Mutating a nanobody against the endoribonuclease YoeB

Target, YoeB: MSAWTLIYSRQAQKDAKKLASSGLKTKAQRLLDVISEDPFTTPPRYEKLVGDLAGCYSRRINIQHRLVYEVLPDQHVVHILRMWTHYE

Starting nanobody: QVQLQESGGGLVQAGGSLRLSCTTSGFTSSILDISWFRQAPGEEREFVGAINYADGSTDYADSVKGRFTISRDNAKNTFYLQMNSLKTEDTAVYYCAKEKDIWTSRSPSDYDYWGQGTQVTVSS

Co-folded model of the target and the binder:
Amino acid sequence: MSAWTLIYSRQAQKDAKKLASSGLKTKAQRLLDVISEDPFTTPPRYEKLVGDLAGCYSRRINIQHRLVYEVLPDQHVVHILRMWTHYE
Amino acid sequence: QVQLQESGGGLVQAGGSLRLSCTTSGFTSSILDISWFRQAPGEEREFVGAINYADGSTDYADSVKGRFTISRDNAKNTFYLQMNSLKTEDTAVYYCAKEKDIWTSRSPSDYDYWGQGTQVTVSS
């Protein structure tokens, strides 16, 4: 199985700096590794988003922050959109 | 395997323009930006600017802001550095580079793939 190529929005780059300064780099990188191998693997659980974020998926980094991504299967690419989003 | 190759360098008079190209291939790992650096003789490599691979947004060092523009082709295989209003201080070897991961700073040590460089010489 070939790994998926991760590409990152500019906002995800900014989010990464916040995660690193908050001590969450290791947890976030673990999820990025999971997504890179298979964006739909479970566990860990993901949620399919709706509304303005239809076509996107979410996984928890911790109780406060989520990693939000879009899957582009034709290119074998995952587009990481956010890594600092709060959803309860 | 990831490869980057610069081209388009040369000799140009101050006030002139030059367009550099960075041809990329083998991107099978994570991609944030395609970045341009430059290195004058006896100096460390310095950040010039970057284009976000995913959304095309750009960012520039203060010393080149308003004079240099980064763009890309539709296939995202070639990235361009348009340099206008060139000054003798812009004389350097120009490199394109790809960073290791999302956790990078704009320090050269955070980049693991570099082109061979292309010489830009600005004469007065």
């Amino acid at each position: 199985m070939s790994a998926w190529t991760l590409i990152y929005s500019r906002q995800a780059q900014k989010d990464a700096k916040k995660l690193a300064s908050s001590g969450l780099k290791t947890k976030a990188q673990r999820l990025l590794d999971v997504i890179s191998e298979d964006p739909f693997t479970t566990p860990p659980r993901y949620e399919k988003l709706v509304g303005d974020l239809a076509g996107c998926y979410s996984r928890r980094i911790n109780i406060q922050h989520r990693l939000v991504y879009e899957v582009l299967p034709d290119q074998h690419v995952v587009h990481i959109l956010r890594m600092w989003t709060h959803y309860e | 395997q990831v490869q980057l190759q610069e081209s388009g360098g040369g000799l140009v008079q101050a006030g002139g323009s030059l367009r550099l190209s960075c041809t990329t291939s083998g991107f099978t790992s994570s991609i944030l930006d395609i970045s341009w650096f430059r290195q004058a003789p006896g100096e460390e490599r310095e950040f010039v600017g970057a284009i976000n691979y995913a959304d095309g947004s750009t960012d520039y060092a203060d010393s080149v802001k308003g004079r240099f523009t980064i763009s890309r082709d539709n296939a995202k295989n070639t990235f361009y550095l348009q340099m206008n209003s060139l000054k003798t201080e812009d004389t350097a070897v120009y490199y394109c580079a790809k960073e290791k991961d999302i956790w990078t700073s704009r320090s050269p040590s955070d980049y693991d793939y570099w082109g061979q460089g292309t010489q830009v010489t600005v004469s007065s």

The site on YoeB combined a strand, running from Thr5 to Tyr8, with a helical surface that included Arg10, Gln13, Ala16 and Gln29. The nanobody's CDR1 and CDR2 loops met the strand and reached Arg10 and Gln13, while its CDR3 residues Ile102 and Trp103 lay against the helical surface. Residues are numbered sequentially along each chain, not by an antibody scheme.

Every structure and outcome here reflects a computed view of the interface, and none was measured in a laboratory. Each round tested one mutation on the parent, the best design up to that point.

1. S29F likely made the nanobody a tighter binder than its parent, the starting design. In CDR1, Ser29 had only grazed target Thr5 and Leu6. Phe29 packed against target Ala3 and formed a backbone hydrogen bond with Leu6, while its neighbor Thr28 gained a backbone hydrogen bond to Thr5. Closer pairing with the target strand may explain the gain. S29F was carried forward.

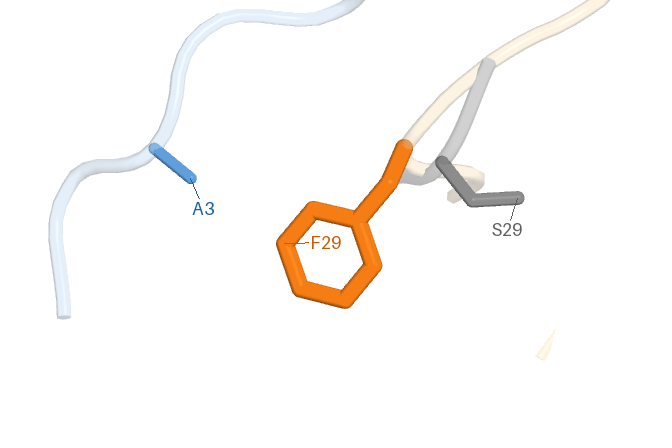
S29F beside target Ala3, with the old side chain in gray, the new one in orange and the target in blue. The close-ups each come from a single predicted structure, whose polar contacts are dashed; the text follows the consensus of the predictions, so the two can differ.

2. The predicted effect of I102E on binding was strongly unfavorable. Ile102 in CDR3 had nestled among target Tyr8, Gln13, Ala16 and Met83, and the glutamate variant could not be placed reliably. Burying a charge in this largely nonpolar pocket was probably costly.

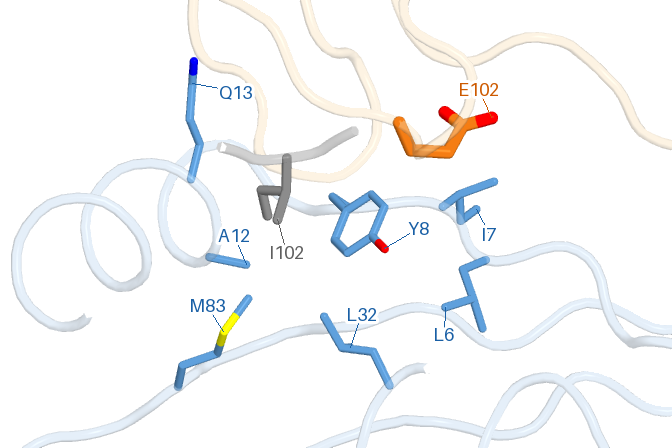
I102E laid onto the parent's pose, near target Tyr8, Gln13 and Met83.

3. By the model's reckoning, the I102S variant was a much weaker binder than the parent, and its binding mode was uncertain. Serine is small and polar, so it presumably could not replace isoleucine's packing against target Tyr8, Ala16 and Met83. Avoiding a charge was not enough.

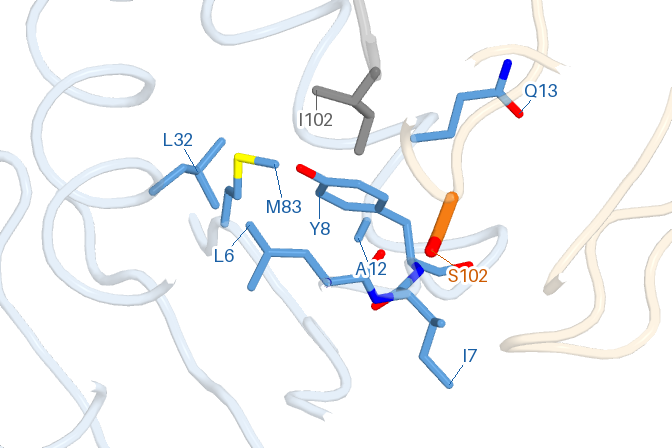
I102S laid onto the parent's pose, near target Tyr8, Ala12 and Met83.

4. N52H was a large predicted setback. Asn52 in CDR2 had hydrogen-bonded to the backbone of target Tyr8, and no dependable complex emerged with histidine. A backbone partner has little freedom to adjust, so the bulkier ring may have been unable to match the amide's geometry.

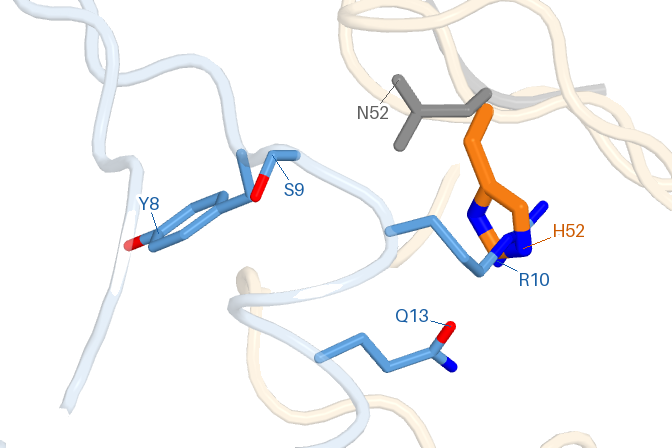
N52H laid onto the parent's pose, near target Tyr8, Ser9, Arg10 and Gln13.

5. After A50L, the computed affinity for the target was lower. Both side chains at this CDR2 position only brushed target Arg10. Binder Asn52 gained packing against Arg10, but binder Ile31 lost its contact with Ile7 and its backbone bond with Tyr8, and Ile102 lost contact with Gln13. The added bulk seemed to disturb neighboring loops.

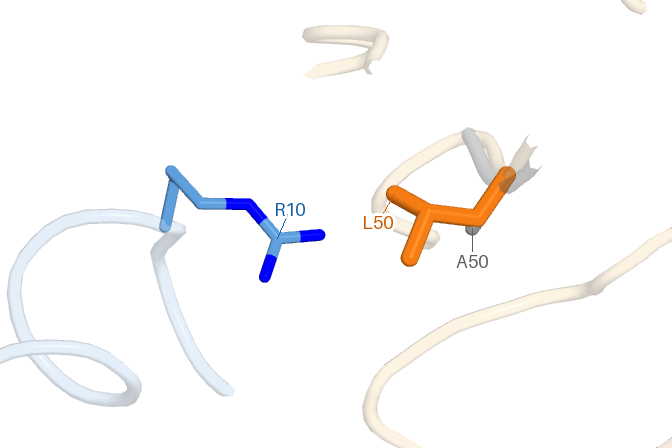
A50L beside target Arg10.

6. W103F was predicted to make the nanobody a far looser binder. Trp103 in CDR3 had spanned target Ala16, Ala20, Lys25 and Ala28 and hydrogen-bonded to Gln29. Phenylalanine offers less surface and no ring NH, and either loss could explain why the variant found no convincing placement.

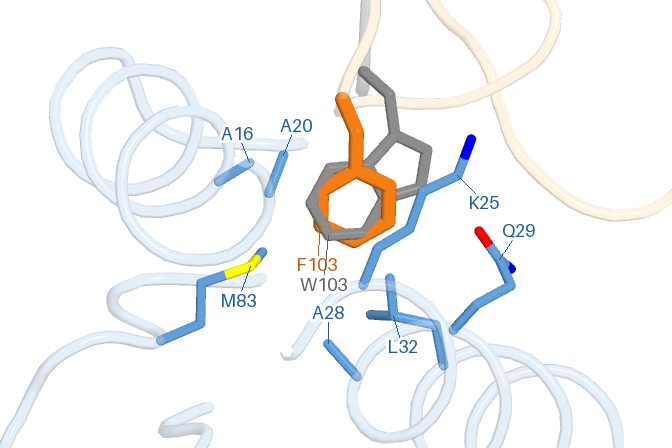
W103F among target Ala16, Ala20, Lys25, Ala28 and Gln29.

7. The modelled effect of L32I on binding was favorable. This CDR1 residue packed against target Tyr8 and Gln13 both before and after, and the differences lay around it. Binder Asp33 and Asn52 gained hydrogen bonds to Gln13, and Asp55 gained one to the Arg10 backbone, although binder Ile31 lost its Ile7 packing and Tyr8 backbone bond. Isoleucine branches closer to the backbone, which may have positioned the polar neighbors better. The parent now carried S29F and L32I.

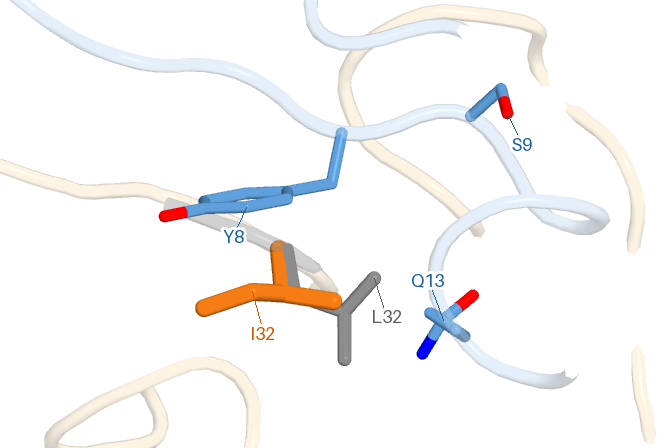
L32I beside target Tyr8, Ser9 and Gln13.

8. The model judged the I102Y variant a much weaker binder than the new parent and gave it no trustworthy pose. The space that isoleucine had filled between target Tyr8, Gln13, Ala16 and Met83 was probably too tight for a tyrosine ring.

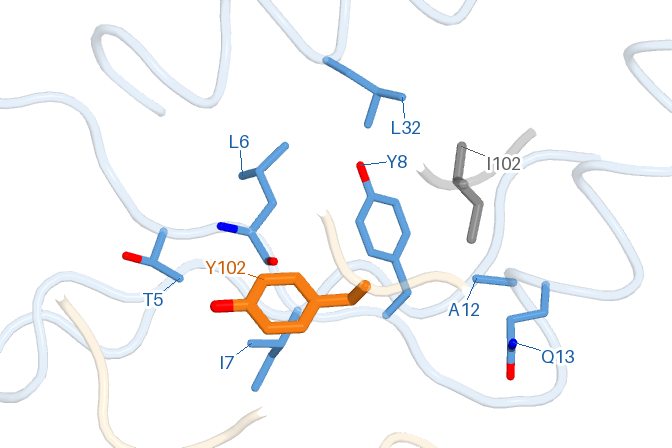
I102Y laid onto the parent's pose, near target Leu6, Tyr8, Ala12 and Gln13.

9. S30Y amounted to a major setback in predicted binding. Ser30 in CDR1 had lightly touched target Leu6 and Tyr8. Tyr30 packed against Leu6 and hydrogen-bonded to the target's Asp33, and binder Ile31 gained contact with Thr5. These added contacts did not explain the loss, a reminder that more contact need not mean a better design.

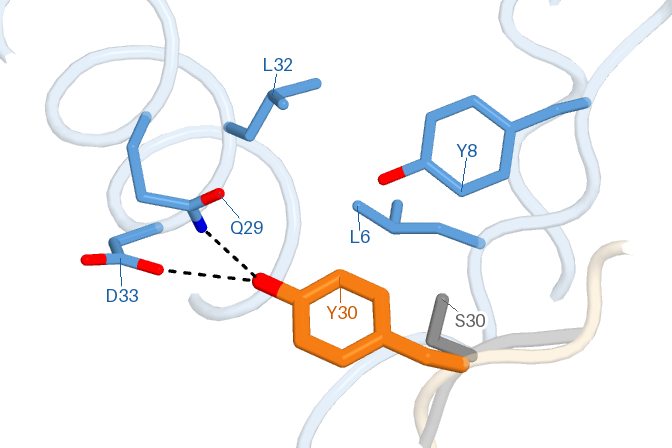
S30Y near target Leu6, Tyr8 and Asp33.

10. After I102L, the expected affinity was lower. Leucine kept the contacts with target Tyr8, Gln13, Ala16 and Met83, but the adjacent binder Trp103 lost its packing against Leu19. Shape apparently mattered as well as hydrophobicity, perhaps because isoleucine helped seat the tryptophan.

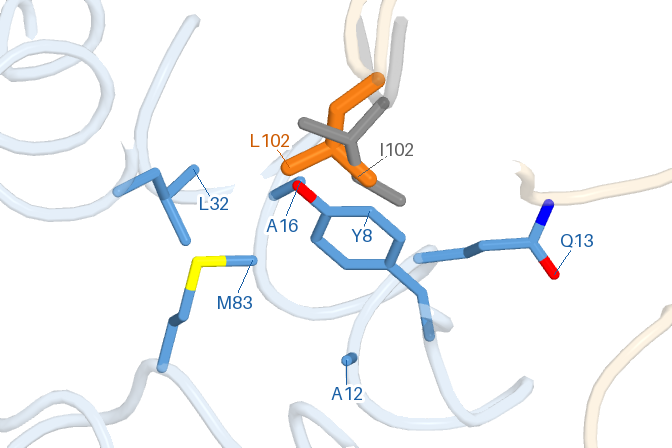
I102L among target Tyr8, Gln13, Ala16 and Met83.

11. I32W likely loosened binding greatly, and the model could not settle on a complex. Binder Ile32 had fitted against target Tyr8 and Gln13, where an indole ring would plausibly crowd both the packing and the nearby hydrogen bonds.

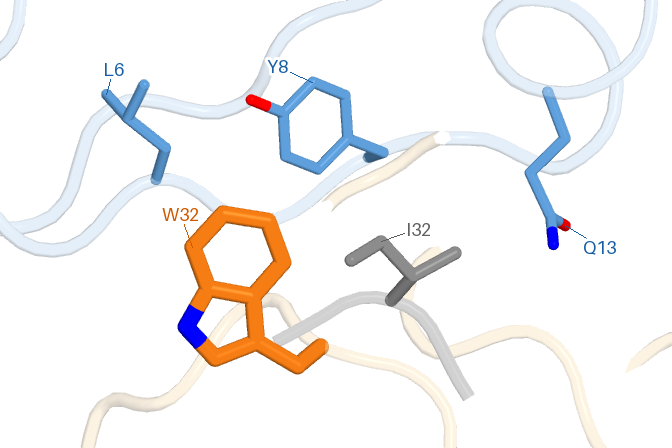
I32W laid onto the parent's pose, near target Leu6, Tyr8 and Gln13.

12. F29S had essentially no predicted effect on binding. Restoring serine removed the packing against target Ala3, but the backbone bond with Leu6 survived. With binder Ile32 present, the loop may no longer have needed phenylalanine to pair with the strand, which suggests that a mutation's value depends on its background. The parent kept Phe29.

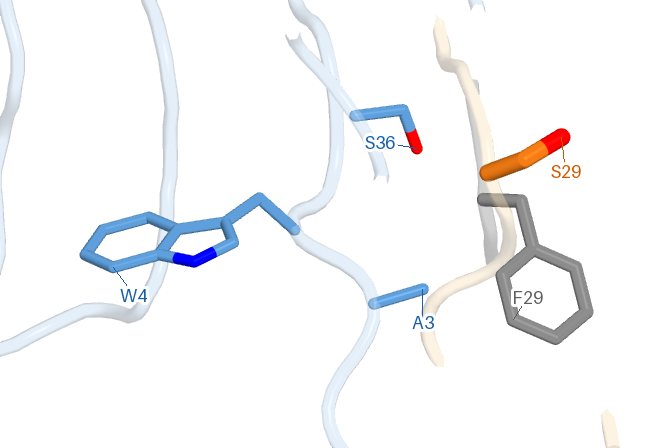
F29S near target Ala3, Trp4 and Ser36.

13. By the model's estimate, the E99T variant was a weaker binder than the parent. Glu99 in CDR3 had just reached target Gln13, whereas threonine made no lasting target contact, and binder Ile31 gained packing against Thr5. Such small shifts gave no clear reason for the decline.

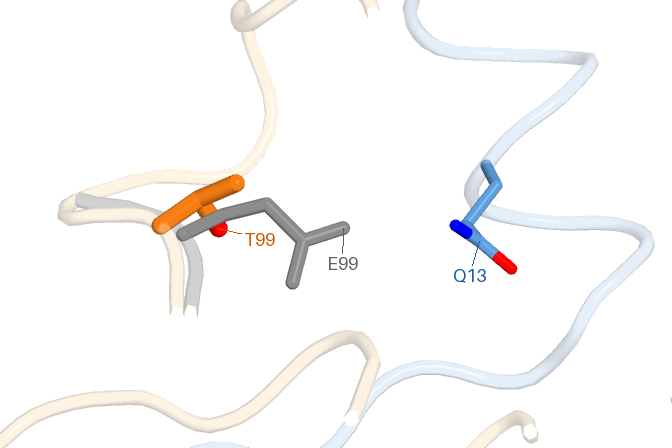
E99T beside target Gln13.

14. I51Y came out as a severe computed setback, with no reliable binding mode. Ile51 in CDR2 had made no stable contact with YoeB, so lost contacts could not account for it. This position usually faces into the nanobody's own fold, where tyrosine may have distorted the base of the loop.

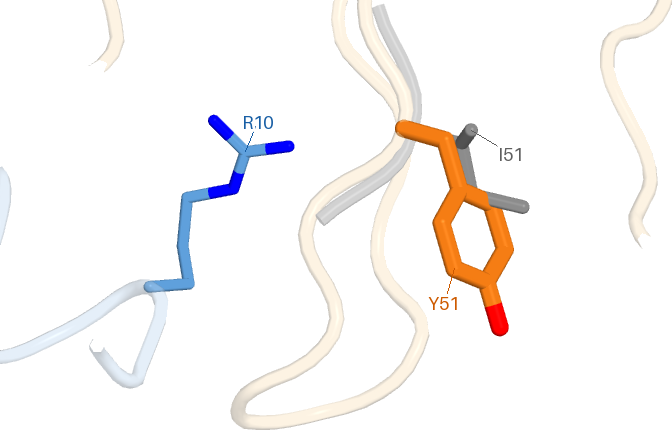
I51Y laid onto the parent's pose, near target Arg10.

15. After D33K, the predicted affinity was much lower. Binder Asp33 in CDR1 had hydrogen-bonded to target Gln13, but lysine found no steady partner. Binder Asn52 also lost its bonds to Tyr8 and Gln13, and Ala54 lost contact with target His79. The aspartate appeared to support a wider network, and a positive charge near target Arg10 may have added to the damage.

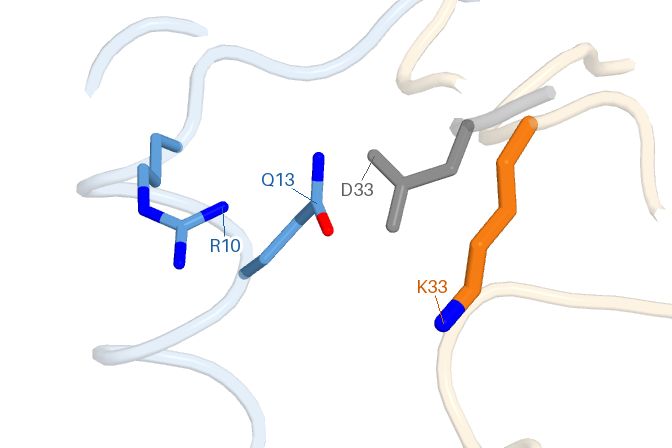
D33K beside target Arg10 and Gln13.

16. D55G was expected to make the nanobody a far looser binder, and its position on the target became uncertain. Asp55 in CDR2 had hydrogen-bonded to the backbone of target Arg10, at the start of a helix, where a carboxylate is often well suited. Glycine removed that group and may also have made the loop more flexible.

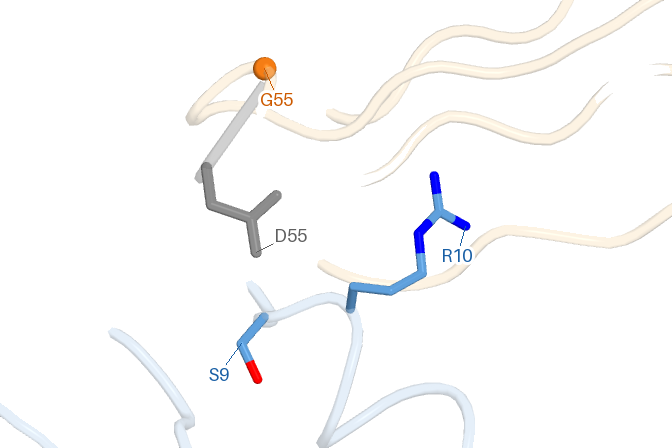
D55G laid onto the parent's pose, near target Ser9 and Arg10.

17. The computed effect of I32Q on binding was unfavorable. Glutamine retained isoleucine's contact with target Gln13 but not with Tyr8, and binder Asp55 lost its bond to the Arg10 backbone. A flexible polar chain seemed a poorer partner for the aromatic ring than a compact nonpolar one.

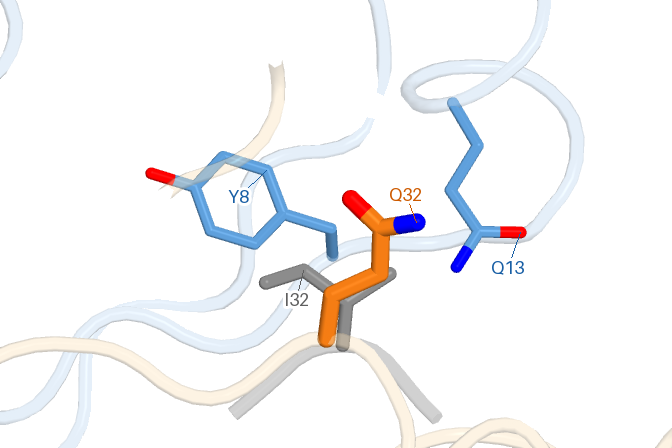
I32Q beside target Tyr8 and Gln13.

18. In the model's view, the D33T variant was a much weaker binder than the parent, with no well-defined pose. Threonine can form hydrogen bonds, but it probably lacked the reach to replace aspartate's bond to target Gln13, and it offered no negative charge near Arg10.

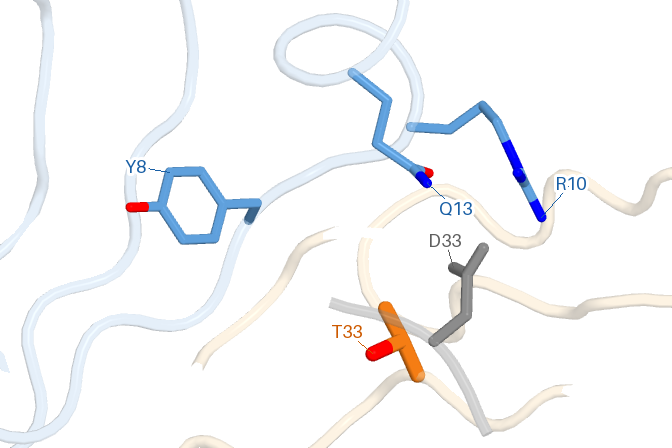
D33T laid onto the parent's pose, near target Tyr8, Arg10 and Gln13.

19. I102T was a large setback in the prediction and left the binding mode unresolved. Threonine branches like isoleucine but is shorter and carries a hydroxyl. Branching alone apparently could not sustain the packing against target Tyr8, Gln13, Ala16 and Met83.

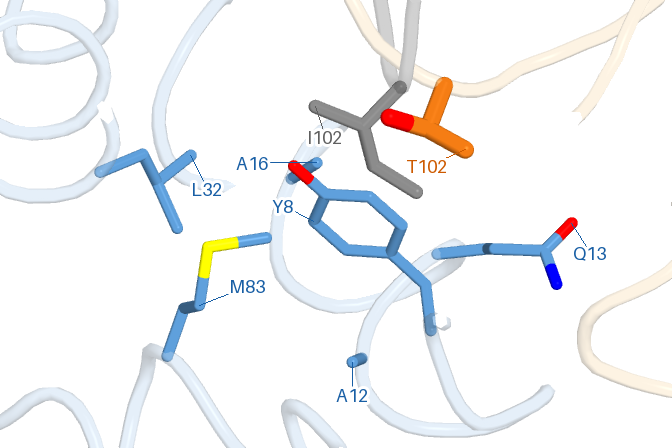
I102T among target Tyr8, Gln13, Ala16 and Met83.

The best design was the one from round 7, carrying S29F and L32I. It was predicted to bind far better than the starting nanobody, and its interface was modelled with confidence.

Final nanobody: QVQLQESGGGLVQAGGSLRLSCTTSGFTFSIIDISWFRQAPGEEREFVGAINYADGSTDYADSVKGRFTISRDNAKNTFYLQMNSLKTEDTAVYYCAKEKDIWTSRSPSDYDYWGQGTQVTVSS

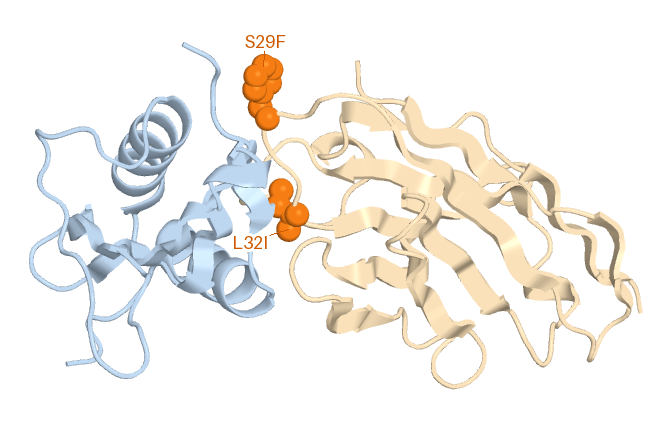
The final complex, with YoeB in pale blue, the nanobody in pale orange and the side chains changed by S29F and L32I as orange spheres.

Against this site, the predictions favored two nonpolar anchors in CDR3. Binder position 102 did best with isoleucine against target Tyr8, Gln13, Ala16 and Met83: leucine fell short, and charged, small polar or aromatic replacements fared far worse. Position 103 called for tryptophan's broad ring across the helical surface, with its hydrogen bond to target Gln29. In CDR1, position 32 favored a compact hydrophobic side chain, preferably isoleucine, against target Tyr8.

The predictions also favored keeping the binder's short polar side chains, with Asp33 and Asn52 bonded to target Gln13, and Asn52 and Asp55 bonded to the backbones of Tyr8 and Arg10, respectively. CDR1 paired with target Leu6 through its backbone, and either phenylalanine or serine served at binder position 29 once Ile32 was present. The changes to avoid were extra bulk at binder positions 30, 32, 50, 51 and 52, and removal of the acidic side chains at 33, 55 and, less severely, 99.